# A minibinder against a phage tail protein

The target was a phage tail protein with this sequence: MSYPVFDWAESPGAQLSEQPRVLESKFGDGYVQTAPDGLNPISQQWRLPFRGVSREAGDAIVAFLRARGGVEYFQWTPLWSSTPILVICSSWTRSQTDVVGESDIEATFVQRFAP

The starting design was a minibinder of 94 residues: DVNFPGLSAEEKRQFLRKTIRLLLKYKRFLLKNPRKRRIVRRLRREIERYQRALNNIKDFDSPEAIKILKEAEKYAKKMAKLYKKEVKEEKKRQ

This is the structural model for those sequences.
Amino acid sequence: MSYPVFDWAESPGAQLSEQPRVLESKFGDGYVQTAPDGLNPISQQWRLPFRGVSREAGDAIVAFLRARGGVEYFQWTPLWSSTPILVICSSWTRSQTDVVGESDIEATFVQRFAP
Amino acid sequence: DVNFPGLSAEEKRQFLRKTIRLLLKYKRFLLKNPRKRRIVRRLRREIERYQRALNNIKDFDSPEAIKILKEAEKYAKKMAKLYKKEVKEEKKRQ
């Protein structure tokens, strides 16, 4: 079945971090062998701001993220791409702004790969 | 002028996301200016309209989707021009 789609636009200032994943095998003679950890050795991590969102949009974003619980995969398309990636949301925060009924949300999306 | 029928569904969705991003940025710029309440209200209304299209339209090749994309393109061009002008004007006053 297809994964749900995150359809809210991030504000300027999204940050990408990439981490290669490796495994080390140690042998009795002191030799160390390094190999990629899994089939997809590089994972994207995105820190996304959603600034000045309405109460309705902010409630919907948080409800979407809460429903995935930080463990369920969903699709998200980075702004400069036209191809979605699979992610989980590892954390989110919501804070009020100077404007009544608006809020700022910051969310961290971590790329995952289909099993 | 964008050839929307030539874009994939995901490319069309991304166009609306980029439009929303621009409008949010301009709205944030205007929020501290009480003389701009009418524009801010319209920006909120258009942002919500494009967001509802993203959430609710299932077929982004439909005439409904193409109409909204064309309206978004026109509105985004107008707002981008005003935003650029008003940023320039604010720099002169500072």
């Amino acid at each position: 079945m297809s994964y749900p789609v995150f359809d809210w636009a991030e504000s300027p200032g999204a940050q990408l971090s990439e981490q290669p994943r490796v495994l080390e095998s140690k042998f009795g003679d002191g030799y160390v062998q390094t190999a990629p950890d899994g089939l997809n050795p590089i994972s994207q991590q995105w820190r996304l701001p959603f600034r000045g969102v309405s109460r309705e949009a902010g409630d919907a974003i948080v409800a979407f993220l809460r429903a995935r619980g930080g463990v369920e995969y969903f699709q998200w398309t980075p702004l400069w791409s036209s191809t979605p990636i699979l992610v989980i949301c590892s954390s989110w925060t919501r804070s009020q702004t100077d404007v009544v009924g608006e809020s700022d949300i910051e969310a961290t999306f971590v790329q995952r790969f289909a099993p | 002028d964008v050839n929307f029928p030539g874009l994939s569904a995901e490319e069309k969705r991304q166009f609306l996301r980029k439009t929303i991003r621009l409008l949010l940025k301009y709205k944030r710029f205007l929020l501290k200016n009480p003389r701009k309440r009418r524009i801010v209200r319209r920006l909120r209304r258009e942002i919500e309209r494009y967001q509802r299209a993203l959430n609710n339209i299932k077929d982004f090749d439909s005439p409904e989707a193409i109409k909204i994309l064309k309206e978004a393109e026109k509105y985004a061009k107008k707002m981008a021009k005003l935003y650029k002008k008003e940023v320039k004007e604010e720099k002169k006053r500072q």

All structures and effects on binding described here were computed, not measured.

## The binder's helical framework

The first variant, L31→A/L54→M, was predicted to weaken binding. It shortened a leucine in the binder's first helix and exchanged one in the second for a more flexible methionine. Neither the starting design nor the variant could be placed reliably on the target, so contacts offered no explanation.

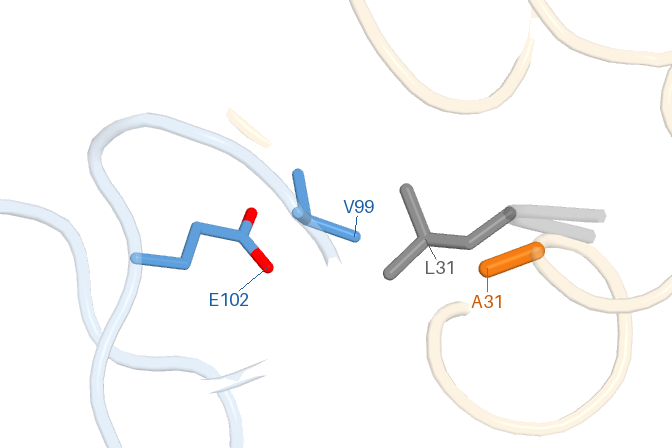
Binder mutation L31→A with target V99 and E102, showing the old side chain in gray, the new one in orange and target residues in blue. In every panel, a dashed line is a polar contact in that particular model; the text counts only contacts that most of the models share.

After L31→R/F60→D, the binder was expected to hold the target more loosely than the starting design did. Two hydrophobic side chains became charged, one in the first helix and one in a loop. The binding arrangement remained uncertain, and the effects of the two mutations could not be separated.

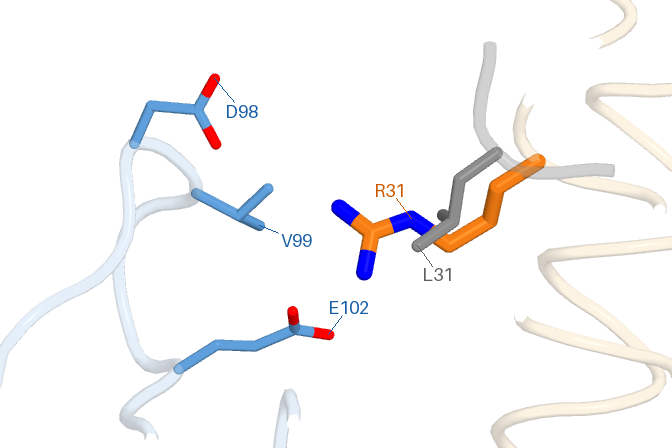
Binder mutation L31→R, superimposed, with target D98, V99 and E102.

Following Y50→F/Y75→F, predicted binding was again weaker. These mutations, in the second and third helices, each removed a hydroxyl group and kept the aromatic ring. There was no dependable model of the complex to show why that mattered.

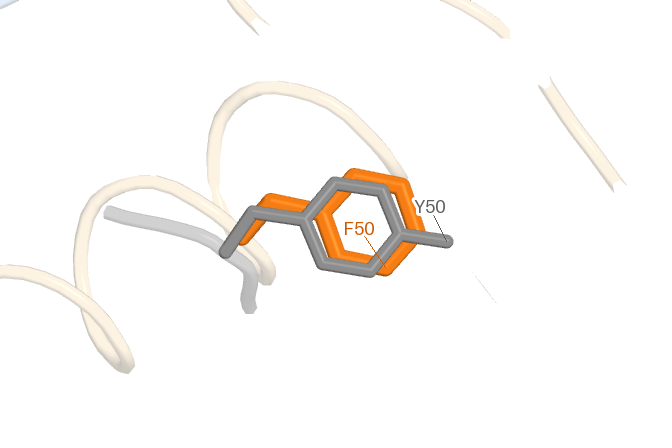
Binder mutation Y50→F, with no target residue near enough to be drawn.

The N55→P form was computed to grip the target less tightly. Proline lacks the backbone NH used in helical hydrogen bonds, so it may have disturbed the binder's second helix. This was an inference from chemistry alone, since the binder's position was still unresolved.

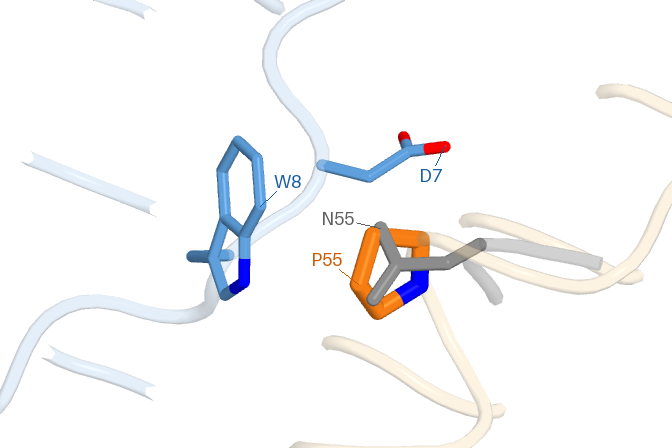
Binder mutation N55→P with target D7 and W8.

The prediction for R17→I was that it weakened binding. A long, positively charged side chain in the first helix gave way to a branched hydrocarbon. Neither version had trustworthy contacts to compare, and the starting sequence remained the best design so far.

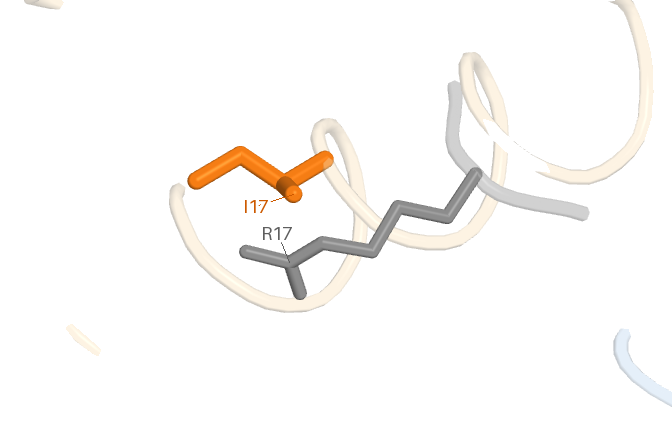
Binder mutation R17→I, superimposed, with no target residue near enough to be drawn.

After A9→E/L31→R, the binder was predicted to hold on more tightly, and both mutations were carried forward. It now adopted a defined position on the target, yet neither new residue, both in the first helix, made a steady contact there. The benefit may therefore have been indirect. L31→R had also appeared in an unfavorable pair with F60→D, so it did not guarantee a gain, and neither mutation was tested alone.

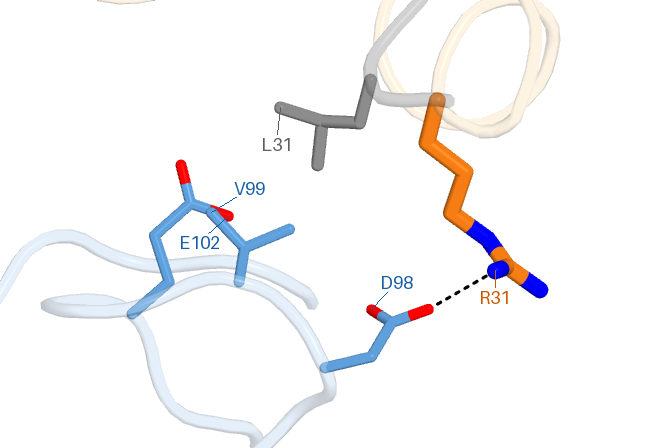
Binder mutation L31→R with target D98, V99 and E102.

## Target L79 and the D7–A9 segment

Following K18→F/Q51→F, modelled binding was weaker than in the best design so far. Binder K18, in the first helix, had rested against target L79. Binder Q51, in the second, had hydrogen-bonded to the backbone of target D7 and lain against W8. Phenylalanine could not supply that hydrogen bond, and either ring may have fitted poorly, although the variant's placement was too uncertain to tell.

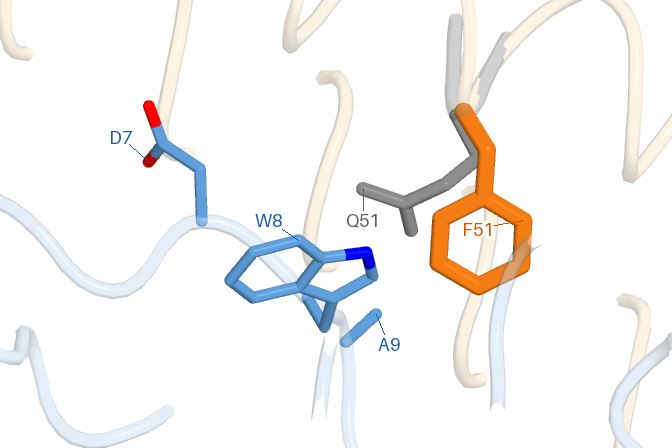
Binder mutation Q51→F, superimposed, with target D7, W8 and A9.

The K18→L/R52→L form was predicted to grip far less tightly and had no well-defined position. Binder R52, in the second helix, had only grazed target E56, whereas binder K18 had packed against L79. Branched leucine may have been a poor substitute for lysine's long, flexible chain. The pair also removed two positive charges from a binder facing several acidic residues.

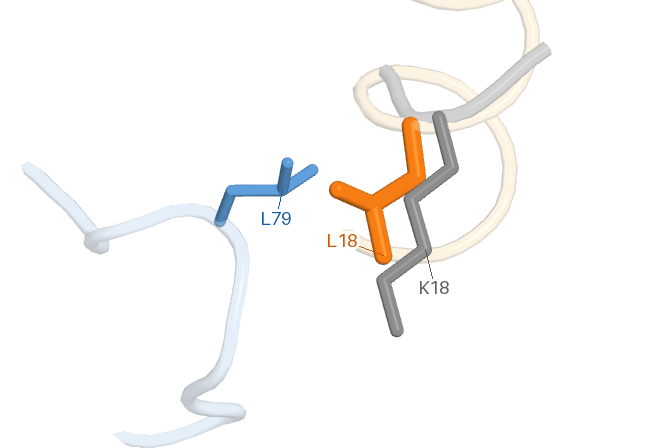
Binder mutation K18→L, superimposed, with target L79.

K18→L/I20→L was likewise expected to weaken binding greatly. These first-helix residues had touched target L79 and A9, respectively, and the variant could no longer be placed with confidence. Leucine and isoleucine differ only in branching, but that can matter in a close fit. All three variants that replaced binder K18 fared worse, which suggested a role for the lysine, though each carried a second mutation.

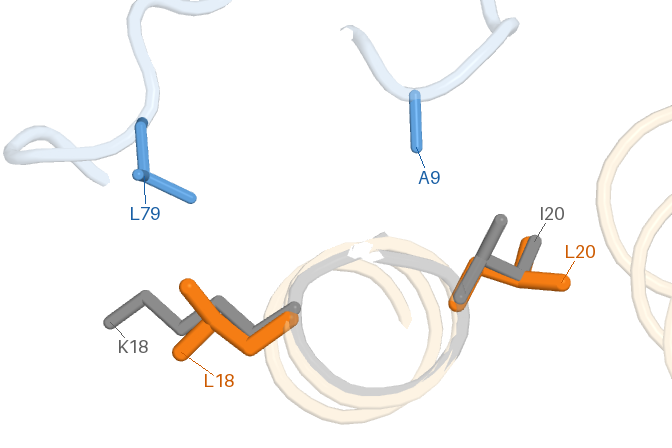
Binder mutations K18→L/I20→L with target A9 and L79.

After Q14→M/R52→Y, the computed hold on the target was far looser, and the binding arrangement was uncertain. Binder Q14, in the first helix, had hydrogen-bonded to the backbone of target P78, L79 and S81 while leaning on L79. Methionine has a similar length but no amide to make those bonds. Their loss seemed a likelier cause than disturbance of the faint contact between binder R52 and target E56, but the pair could not establish that.

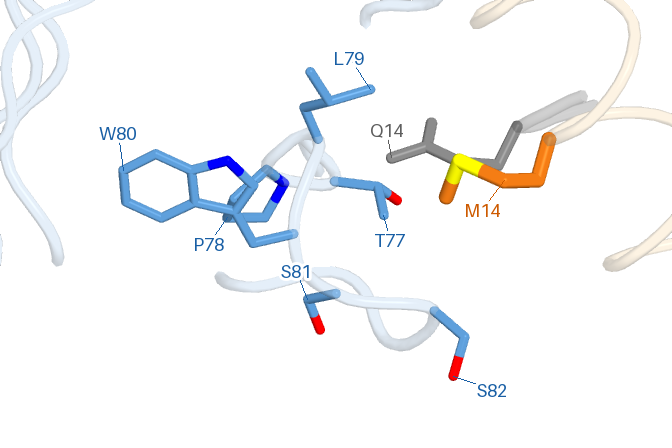
Binder mutation Q14→M with target residues T77 through S82.

## The target loops at S82, G52 and W8

Following E10→I/K27→R, the binder was predicted to bind more strongly, and this variant became the best design so far. Binder E10 had only brushed target S82 and P84, whereas isoleucine packed against both, plausibly a better match for the nonpolar proline ring. Farther along the first helix, R27 kept the lysine's hydrogen bond to the backbone of target G52 and added one to that of R51, but lacked its salt bridge to E102.

Between these sites, binder Q14 gained contact with target T77. Binder R17 moved its salt bridge from target D7 to target E10 and formed a hydrogen bond to the T77 backbone. The gain could not be assigned to either mutation alone.

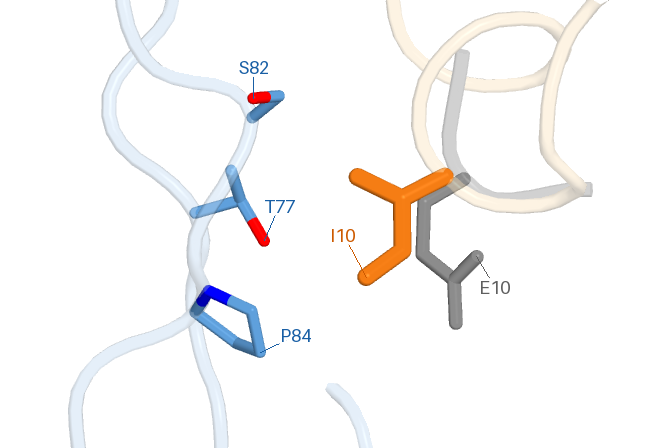
Binder mutation E10→I with target T77, S82 and P84.

The E48→D/N55→V form gripped more tightly in the predictions, and both second-helix mutations were kept. Binder E48 had scarcely met target S54, but the shorter aspartate hydrogen-bonded to it. Binder V55 retained the asparagine's contact with target W8 and added one with D7, and its nonpolar surface may have suited the tryptophan better. Binder Q51 meanwhile left target D7 and W8 to settle against A9. Either mutation could have supplied the benefit.

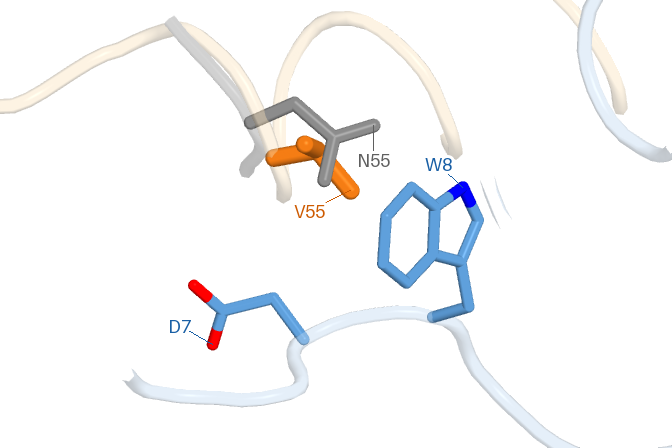
Binder mutation N55→V with target D7 and W8.

## The target loop from E10 to P12

R21→Q was predicted to strengthen binding greatly and was carried forward. In the binder's first helix, arginine had lain against target P12 and L79 without forming a hydrogen bond or salt bridge to the target. Glutamine bonded to the backbone of target E10 and S11 and fitted against S11 and P12, while binder L24 also gained contact with P12.

Binder Q14 lost its bond to target P78, and binder L54 its contact with target D7, but these costs were evidently outweighed. Here the effect belonged to a single mutation, probably because a shorter side chain, able both to donate and to accept hydrogen bonds, matched the exposed loop backbone.

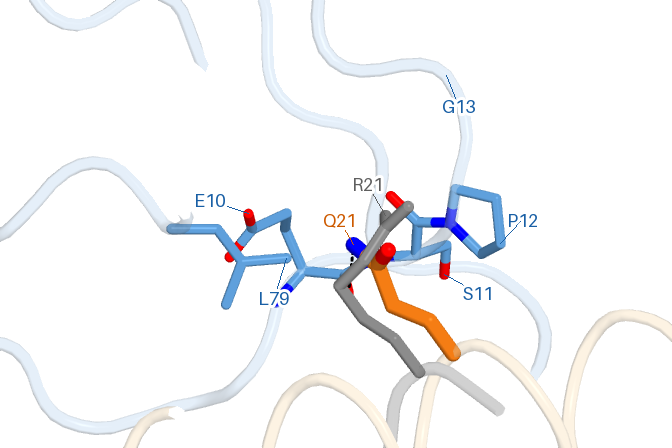
Binder mutation R21→Q with target E10, S11, P12, G13 and L79.

After Q21→K/K25→E, the binder was expected to hold on far more loosely than the best design so far. Binder K21 behaved like the earlier arginine, touching target P12 and L79 without the backbone bonds. One helical turn away, E25 still met target P12 despite the reversed charge. Binder Q14 and Q51 returned to earlier contacts, while L24 lost target P12 and V55 lost target D7. The pattern supported the value of glutamine at position 21, although added negative charge near an acidic target surface may also have hurt.

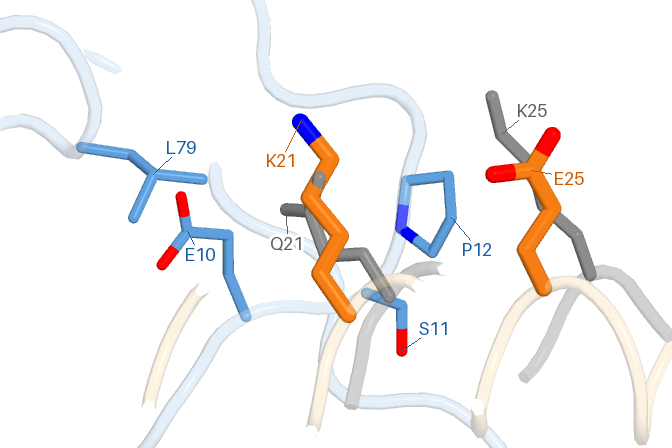
Binder mutations Q21→K/K25→E with target E10, S11, P12 and L79.

## Target A9 and the surrounding loops

Following R17→H, computed binding was much weaker. Binder R17 had linked two target loops, packing against A9 and L79, forming a salt bridge with E10 and hydrogen-bonding to the T77 backbone. Histidine kept the packing and a hydrogen bond to E10, but lost the salt bridge and the T77 bond, presumably because it is shorter and mostly uncharged. Binder R13 also lost its salt bridge to target D7, and binder L24 and K25 parted from target P12.

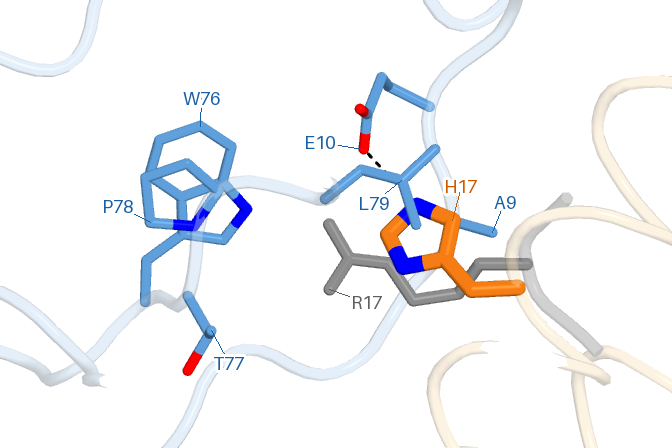
Binder mutation R17→H with target A9, E10 and W76 through L79.

The D48→G/Q51→M form was modelled as gripping far less tightly, with no reliable placement. In the best design so far, binder D48 only skimmed target S54, while binder Q51 rested on target A9 and hydrogen-bonded to its backbone. Methionine could not replace that bond, and glycine may have loosened the second helix. Either could have contributed.

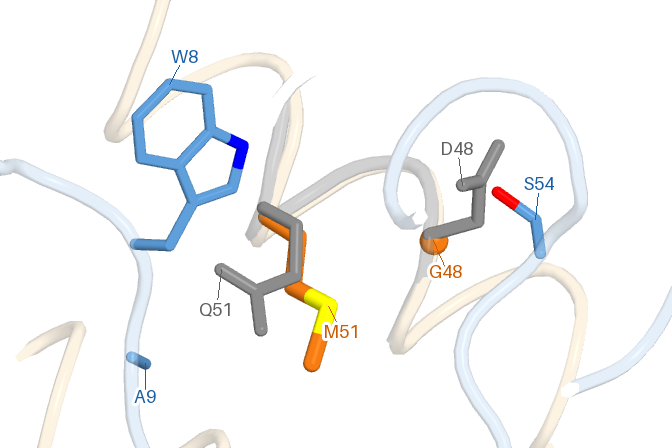
Binder mutations D48→G/Q51→M, superimposed, with target W8, A9 and S54.

The prediction for I10→K/L24→A was a large loss of binding strength. Binder I10 had sat against target S82, and binder L24 against target S11 and P12. Adding a charge at one site and trimming the other probably weakened packing at two separate points on the first helix, though the resulting complex was too uncertain to confirm this.

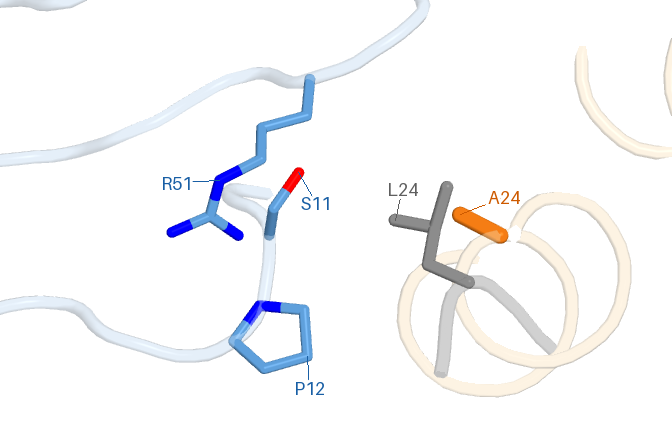
Binder mutation L24→A with target S11, P12 and R51.

After R17→N/Q51→N, the binder was predicted to hold the target far more loosely and had no settled position. Both side chains stayed polar but became shorter. Binder N17 could not reproduce the salt bridge to target E10 and may have fallen short of T77, while binder N51 may have missed the backbone of target A9. The result agreed with that of R17→H without isolating either mutation.

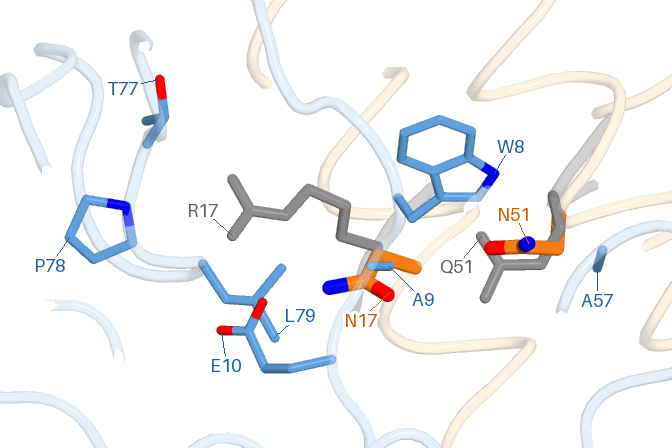
Binder mutations R17→N/Q51→N with target W8 through E10, A57 and T77 through L79.

## The interface as a whole

The best design overall carried A9→E/E10→I/R21→Q/K27→R/L31→R/E48→D/N55→V. It had a confidently modelled interface and was predicted to bind far more strongly than the starting design.

Its sequence was: DVNFPGLSEIEKRQFLRKTIQLLLKYRRFLRKNPRKRRIVRRLRREIDRYQRALVNIKDFDSPEAIKILKEAEKYAKKMAKLYKKEVKEEKKRQ

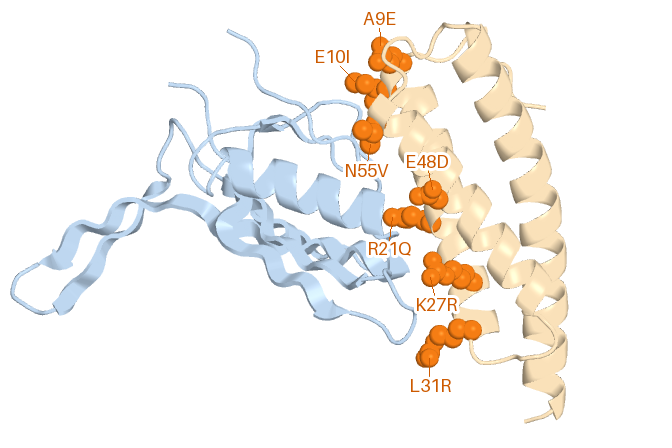
The final complex, with the target in pale blue, the binder in pale orange and the side chains that differ from the start as orange spheres.

The predictions favored a binder whose polar side chains reached the backbone of the target's loops. The clearest evidence came from single mutations, which supported glutamine at binder position 21, bonding to target E10 and S11, and arginine at position 17, bridging target E10 and T77. Binder Q14 bonded in the same way to target L79 and S81, and binder Q51 to target A9, although both were tested only in pairs.

Around these bonds, the favored design placed medium-sized hydrophobic side chains: I10 on target S82, I20 on target A9, L24 on target S11 and P12, and V55 on target D7 and W8. The long chains of binder K18 and K25 covered target L79 and P12. Positive charges met the target's acids, with binder R13 pairing with D7, and binder R27 and R44 both pairing with E102 in the final model. Binder R28 lay close to the like-charged target R51, a possible liability that went untested.

The predictions argued against shortening binder R17, putting a long positive side chain at position 21, and placing proline at position 55. With less certainty, because the mutations came in pairs, they also disfavored replacing K18, trimming L24, and exchanging the glutamines at positions 14 and 51 for side chains unable to bond to the target's backbone.